Substitutions in a minibinder against a bacterial PC4 domain protein

The target was a bacterial transcriptional coactivator p15 (PC4) C-terminal domain-containing protein.

Target sequence: MITARVEILKEVFYPFKENGYTLCFQYCTYCFSNNTQQNGYRFIWRRPDGTLQAARGQARIPSVSVLLELVAKALQEGWGANINELSFEDAEEIETET

Starting binder sequence: SKELLREFEELKKEIESGELSEEELKKKLTDLLKKAAKVLEEYPEGEKDYKQASKVGEKLQKVLDEGGNEDHLLEFIDAIMEAVEEMEAAQ

Backbone model:
Amino acid sequence: MITARVEILKEVFYPFKENGYTLCFQYCTYCFSNNTQQNGYRFIWRRPDGTLQAARGQARIPSVSVLLELVAKALQEGWGANINELSFEDAEEIETET
Amino acid sequence: SKELLREFEELKKEIESGELSEEELKKKLTDLLKKAAKVLEEYPEGEKDYKQASKVGEKLQKVLDEGGNEDHLLEFIDAIMEAVEEMEAAQ
């Protein structure tokens, strides 16, 4: 079984006033237990206390509007300059977040 | 919203023609994504919004996974346009 440690390199976020949760869109480095690394993007919820929500599945994106706003924020901050170098990995993991 | 769909169609044509530099593409895409987000903000329908978000998210994931493959980028744009069209039809 391969595990992964996730380092968050960049983040954009969308806060929800009604419940204090924040949907985050992150550019990360996944450091796998087999000594390989991949960069990748993820959506993840942040709780009102600032901790990331432990995911047993994919983050639920509540609307297309929220999704597009996060992607636009990421592009505006210069993430998109490297979009073509990205590769995806879906290893099963728990990780330390920073 | 018809004007927004026309702008997305024009962007698709520019992508297919290979006319845009990477920087030009990112700028145009950023601008259109902001416009679409604003338009779609006015029409949340709960479960339908969630299903459309999942669909658009799947197309986005393919773009991210495969380095911005042109076909996947066009599919992402198509999914956005479909969401706008569905919002318009619901009015």
């Amino acid at each position: 079984m391969i595990t992964a440690r996730v380092e968050i390199l960049k983040e954009v976020f969308y806060p929800f006033k009604e419940n204090g949760y924040t949907l985050c869109f992150q550019y990360c480095t996944y450091c796998f237990s087999n000594n390989t690394q991949q960069n990748g993007y993820r959506f993840i919820w942040r709780r009102p206390d600032g901790t990331l929500q432990a995911a047993r599945g994919q983050a639920r994106i509540p609307s297309v509007s929220v999704l597009l706003e996060l992607v636009a924020k990421a592009l505006q901050e210069g993430w998109g300059a490297n979009i073509n170098e990205l590769s995806f990995e879906d290893a099963e993991e728990i990780e330390t977040e920073t | 919203s018809k004007e927004l769909l026309r702008e997305f169609e024009e962007l698709k044509k520019e992508i297919e023609s290979g006319e845009l530099s990477e920087e030009e593409l990112k700028k145009k895409l950023t601008d259109l994504l902001k416009k679409a987000a604003k338009v779609l903000e006015e029409y949340p329908e709960g479960e339908k919004d969630y299903k459309q978000a999942s669909k658009v998210g799947e197309k986005l994931q393919k773009v991210l996974d495969e380095g911005g493959n042109e076909d996947h980028l066009l599919e992402f744009i198509d999914a956005i346009m479909e969401a706008v069209e569905e919002m318009e039809a619901a009015q």

All structures, and all gains, losses and ties in binding, were computational estimates rather than measurements.

1. The first mutant changed the binder from K to R at position 26 and D to Q at 49. K26 had grazed target A81, and D49 had rested against target S63. The predicted change in binding was an increase, and both substitutions were carried forward. R26 hydrogen-bonded to the backbone of target L75 and W79, while Q49 stayed against target S63. Arginine's multiple hydrogen-bond donors probably suited that backbone, although neither substitution was tested alone.

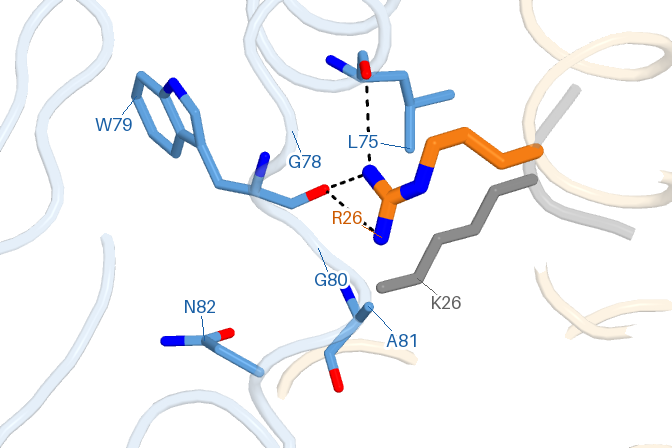
K to R at position 26 near target L75 and W79, with the old side chain gray, the new one orange and target residues blue. In every panel, a dashed line is a polar contact in that particular model; the text counts only contacts that most of the models share.

2. Next came S to A at position 17, T to I at 30, E to A at 41 and S to Q at 54. T30 had brushed target A72, L75 and Q76, and E41 target S65; neither serine had a lasting contact. Benchmarked against the best design so far, the mutant ranked about equally for predicted binding and was dropped. I30 settled against target L75 and Q76, apparently to little benefit.

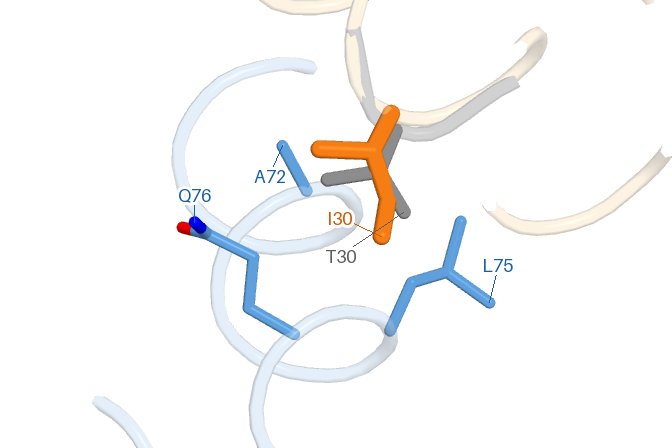
T to I at position 30, with target A72, L75 and Q76.

3. This mutant combined T to A at position 30, L to Y at 33 and I to F at 80. T30 had skimmed the target, L33 had touched target V71, and I80 target L68. Our calculations indicated that it strongly disfavored complex formation. Y33 spread over target V71, A72 and L75, and F80 stayed on target L68, but binder L29 and V56 lost hydrophobic contacts. The rings may have been too bulky for the helices to sit closely.

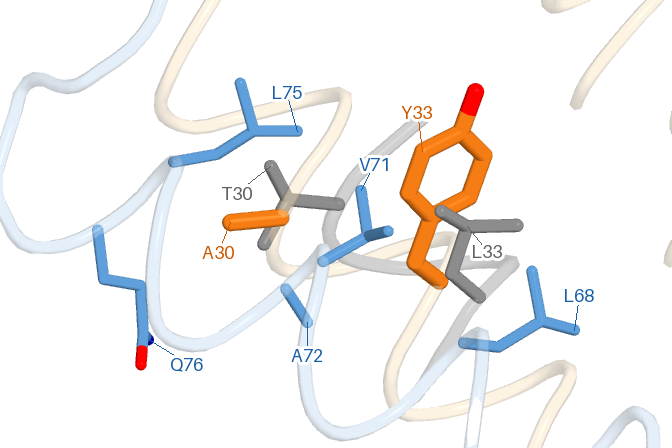
L to Y at position 33 and T to A at 30, with target V71, A72 and L75.

4. The substitutions were L to Y at position 40, which lay against target V64 and S65, and E to K at 47, which formed a salt bridge with target R60. Per the model, binding moved sharply downward. Y40 kept the same neighbors, but K47 lost the bridge. A positive charge near the target's arginine was a plausible cause, as was crowding by the tyrosine.

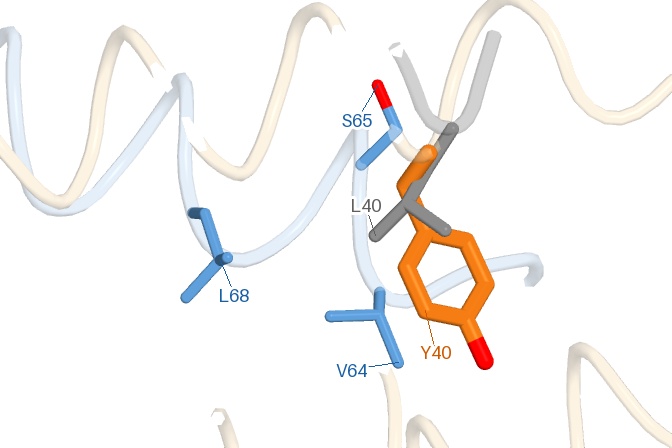
L to Y at position 40, with target V64, S65 and L68.

5. This mutant carried R to K at position 26, E to F at 47 and L to D at 60. R26 had bonded to the target backbone, E47 had paired with target R60, and L60 had touched target F43 and V71. The predicted change in binding was a large decrease. The binder could not be placed reliably, so new contacts were unknown. Burying aspartate against a hydrophobic surface would be costly, but the other substitutions also removed useful chemistry.

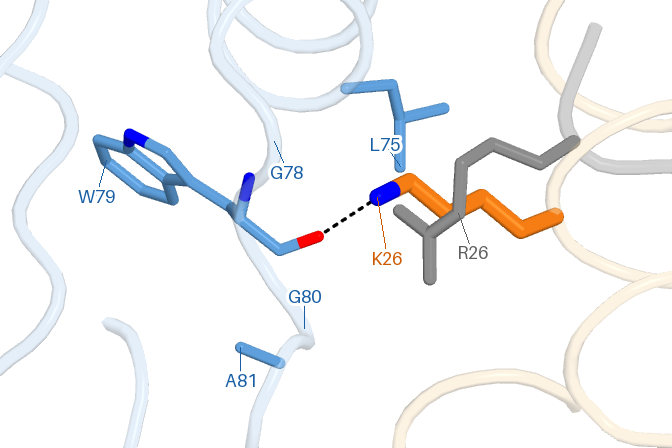
R to K at position 26, with target L75, G78 and W79.

6. Next were L to T at position 33, Y to E at 50 and L to A at 60, which had touched, respectively, target V71, target R60, and target F43 and V71. Against the best design so far, the mutant ranked higher for predicted binding, and all three were kept. T33 met target L68 and A72, E50 formed a salt bridge with target R60, and A60 retained target V71. Binder Q49 gained a hydrogen bond to the backbone of target V64, and binder Q61 reached target F25. Smaller side chains may have let the binder seat better.

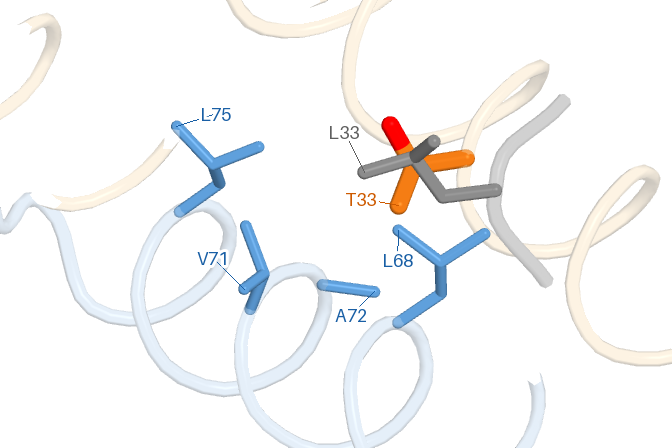
L to T at position 33, with target L68, V71 and A72.

7. This mutant had T to L at position 33, E to Y at 50 and Q to I at 61. T33 had touched target L68 and A72, E50 target R60 and P62, and Q61 target F25, Y41 and F43. Our calculations indicated a roughly neutral effect on complex formation, and it was not kept. L33 met target V71 and A72, and I61 target F25 and Y41. Y50 lost the salt bridge to target R60, but binder E47 supplied one, perhaps compensating.

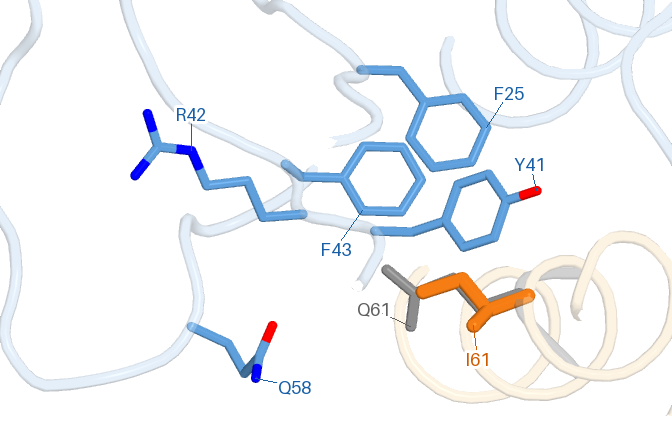
Q to I at position 61, with target F25, Y41 and F43.

8. The substitutions were R to K at position 26, A to N at 37, L to N at 64 and F to L at 76. R26 had bonded to the target backbone, and A37 had nestled against target S65, L68 and E69. L64 had touched target F25, Y41, W79 and G80, and F76 target L68 and V71. Per the model, binding fell steeply. The binder shifted, and although N37 hydrogen-bonded to target S65, the other new residues made only glancing contact. Weakening several anchors together probably explained the loss.

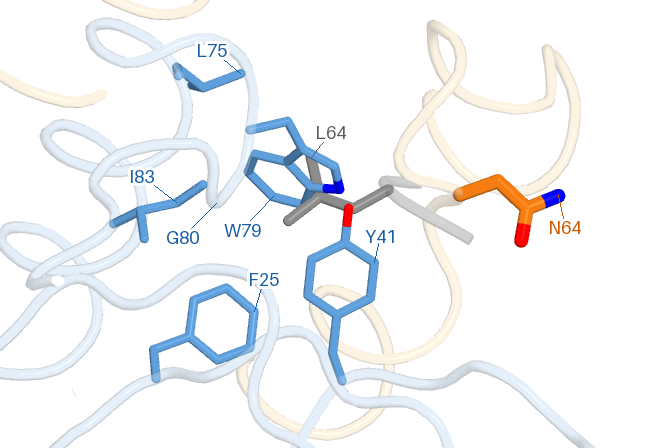
L to N at position 64, with target F25, Y41 and W79.

9. Next came E to K at position 22, E to L at 41 and F to Y at 76. E22 had touched target N84, E41 had sat near the like-charged target E69, and F76 had covered target L68 and V71. Predicted binding was essentially unchanged, and the mutant was set aside. K22 lost contact, L41 met target S65, and Y76 preserved the ring's contacts. Relieving the charge repulsion brought no evident net gain.

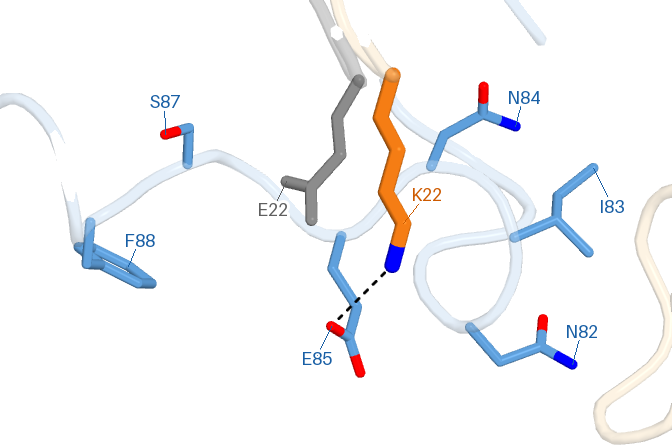
E to K at position 22, with target I83, N84 and E85.

10. This mutant paired Q to Y at position 49 with V to L at 56. Q49 had touched target S63 and bonded to the backbone of target V64; V56 had touched target L67. It ranked level with the best design so far for predicted binding and was not adopted. Y49 lost the hydrogen bond, while L56 also reached target L68, so the effects may have cancelled.

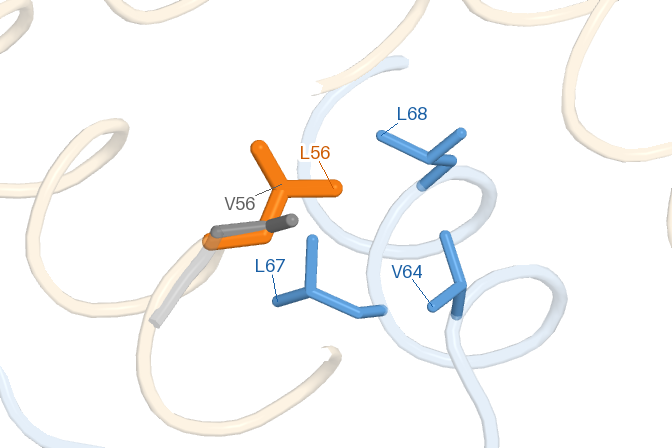
V to L at position 56, with target V64, L67 and L68.

11. The substitutions were L to F at position 25, beside target I83, and T to F at 33, beside target L68 and A72. Our calculations indicated that they disfavored complex formation. F25 added target L86, and F33 moved onto target V71 and L75, but binder L29 and A60 lost their contacts and Q49 its hydrogen bond. As in mutant 3, a ring at 33 may have propped the surfaces apart.

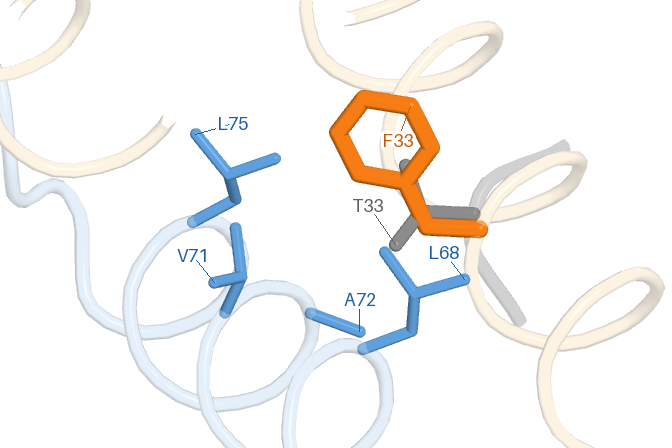
T to F at position 33, with target L68, V71 and L75.

12. Next were E to L at position 50, N to G at 69, L to M at 73 and F to L at 76. E50 had paired with target R60, N69 and L73 had bordered target L86, and F76 had covered target L68 and V71. Per the model, binding dropped sharply. L50 stayed against target R60 and P62 without a salt bridge, and the others lost contact. Losing the charge pair and the ring at 76 seemed the likeliest causes.

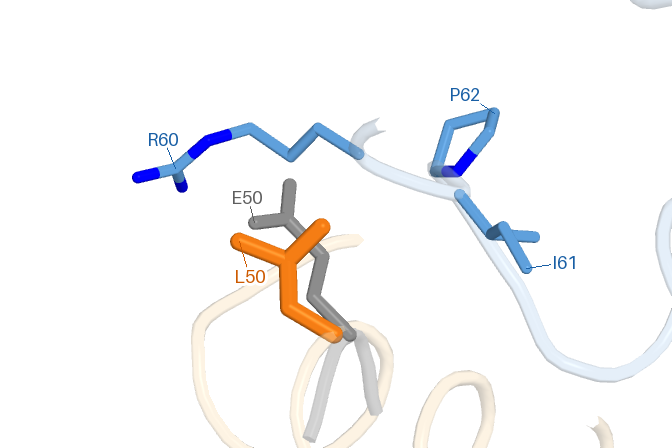
E to L at position 50, with target R60, I61 and P62.

13. This mutant carried E to I at position 22, T to Y at 30 and L to Q at 73. E22 had touched target N84, L73 target L86, and T30, lightly, target A72, L75 and Q76. The predicted change in binding was negligible, and it was dropped. Y30 engaged those same neighbors more fully, while I22 and Q73 lost contact. These positions appeared tolerant.

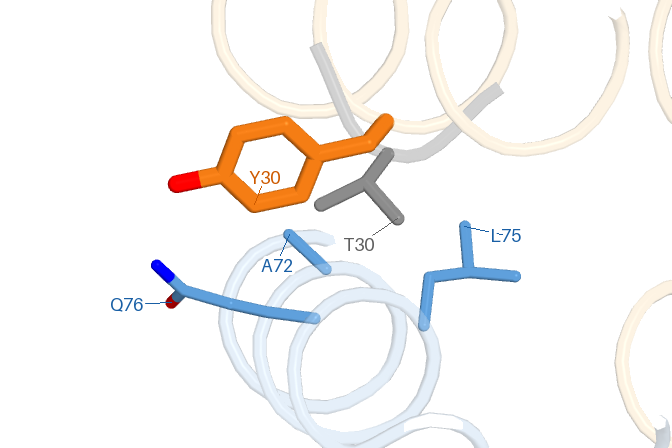
T to Y at position 30, with target A72, L75 and Q76.

14. The substitutions were T to L at position 33, E to Y at 50 and D to E at 65. T33 had touched target L68 and A72, E50 had paired with target R60, and D65 had a backbone hydrogen bond with target N82. Benchmarked against the best design so far, it tied for predicted binding and was not kept. E65 added target Y41, L33 shifted toward target V71, and binder E47 again took over the salt bridge. With mutant 7, this suggested that A60 mattered most in mutant 6, though it was never isolated.

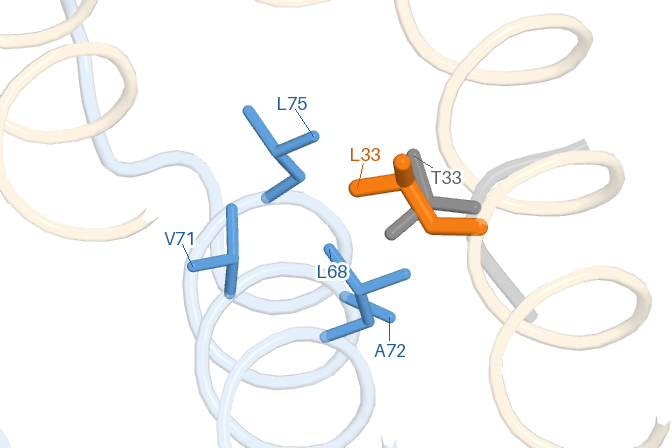
T to L at position 33, with target L68, V71 and A72.

15. Next came A to N at position 37, Q to S at 61 and I to L at 80. A37 had fitted against target S65, L68 and E69, Q61 against target F25, Y41 and F43, and I80 against target L68. Our calculations indicated that complex formation was strongly disfavored. N37 hydrogen-bonded to target S65 and E69, and L80 kept its contact, but S61 scarcely reached the rings and binder F76 left target L68. The new bonds probably could not repay the poorer packing.

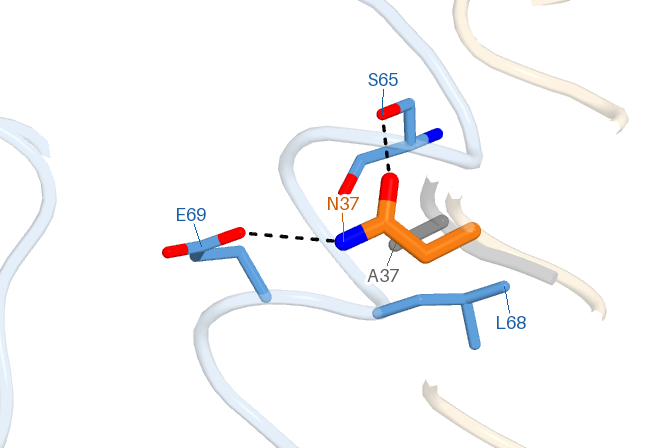
A to N at position 37, with target S65, L68 and E69.

16. This mutant had R to G at position 26, Q to N at 49, A to G at 60 and F to W at 76. R26 and Q49 had bonded to the target backbone, A60 had touched target V71, and F76 target L68 and V71. Per the model, binding moved downward. N49 kept its bond and W76 shifted to target V71 and L75, but both glycines lost contact. Glycine also tends to destabilize helices, which may have contributed.

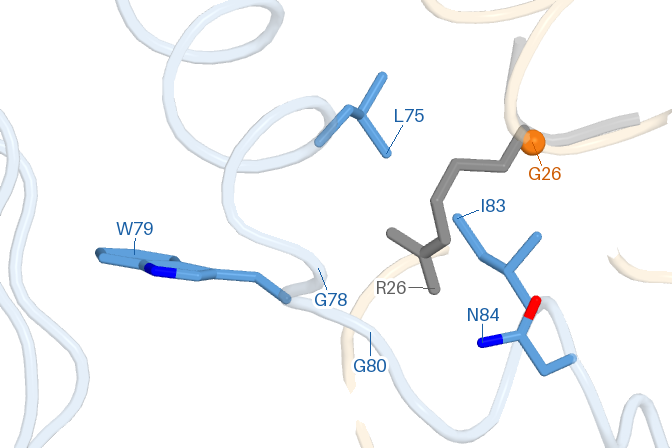
R to G at position 26, with target L75, W79 and G80.

17. The substitutions were Q to S at position 49, Q to L at 61 and L to Y at 64. Q49 had bonded to target V64, Q61 had touched target F25, Y41 and F43, and L64 target F25, Y41, W79 and G80. Predicted binding showed a large decrease. S49 and L61 kept their contacts, while Y64 extended to target V71, A74 and L75. Binder R26 lost its hydrogen bonds to target W79 and G80, suggesting that the larger ring disturbed the neighboring fit.

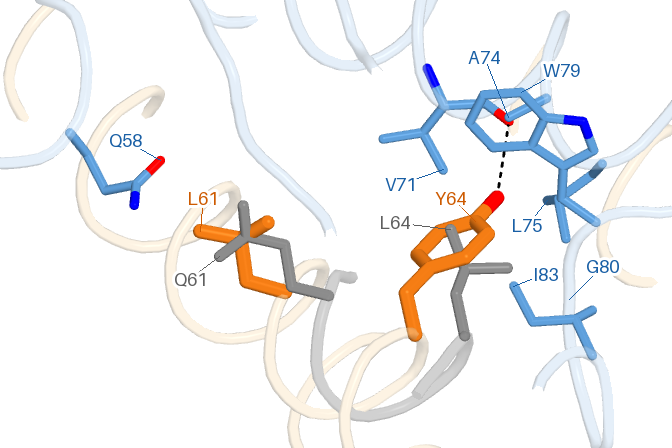
L to Y at position 64 and Q to L at 61, with target V71, L75 and W79.

18. This mutant combined E to D at position 22, Q to I at 61, D to E at 65 and G to P at 67. E22 had touched target N84, and Q61 target F25, Y41 and F43; D65 had bonded to target N82, which G67 grazed. Against the best design so far, it ranked higher for predicted binding and was kept. D22 lost contact, I61 lay against the same rings, E65 met target Y41, and P67 met target G80 and I83. I61 and E65 had each appeared in neutral mutants, so proline's added contact and loop rigidity were plausible contributors, though not tested alone.

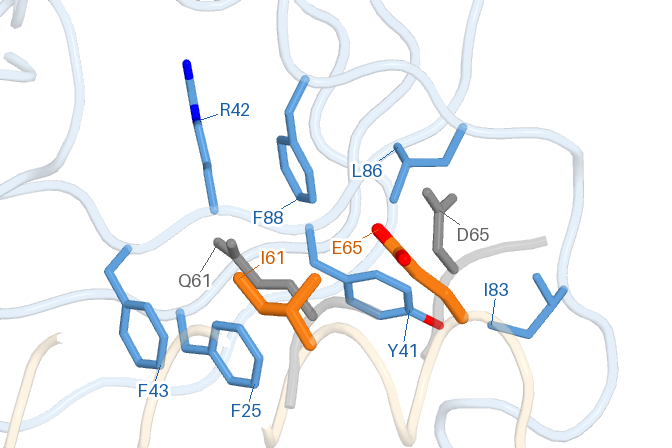
Q to I at position 61 and D to E at 65, with target F25, Y41 and F43.

The best design overall carried the substitutions of mutants 1, 6 and 18. It ranked far above the start for predicted binding, with a confidently modelled interface.

Final binder sequence: SKELLREFEELKKEIESGELSDEELRKKLTDLTKKAAKVLEEYPEGEKQEKQASKVGEKAIKVLEEPGNEDHLLEFIDAIMEAVEEMEAAQ

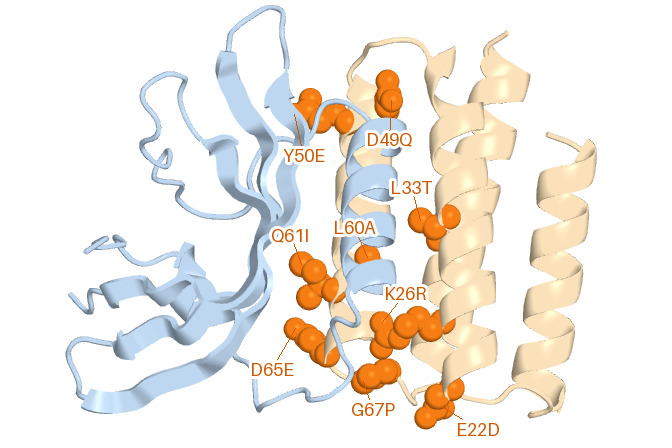
The whole final complex, with the target pale blue, the binder pale orange and side chains that differ from the start as orange spheres.

The predictions favored a close hydrophobic fit along the target helix bearing V64, L68, V71 and L75. On the binder, this meant alanine at 37 and 60, threonine or leucine at 33, aliphatic residues at 29, 40, 56 and 80, and phenylalanine or tyrosine at 76. The target's aromatic patch of F25, Y41, F43 and W79 was best served by binder I61 and L64, with P67 nearby. Around this core, the predictions favored binder R26 for bonding to the target backbone at L75 and W79, and a glutamate at binder 47 or 50 opposite target R60. Binder positions 22, 30, 41 and 49 appeared more forgiving.

Although no substitution was tested alone, the predictions argued against rings at binder 33, asparagine at 37, aspartate or glycine at 60, asparagine or tyrosine at 64, leucine at 76, and giving up R26. Larger side chains that reached more of the target often coincided with losses elsewhere, so the overall fit seemed to matter more than added contact.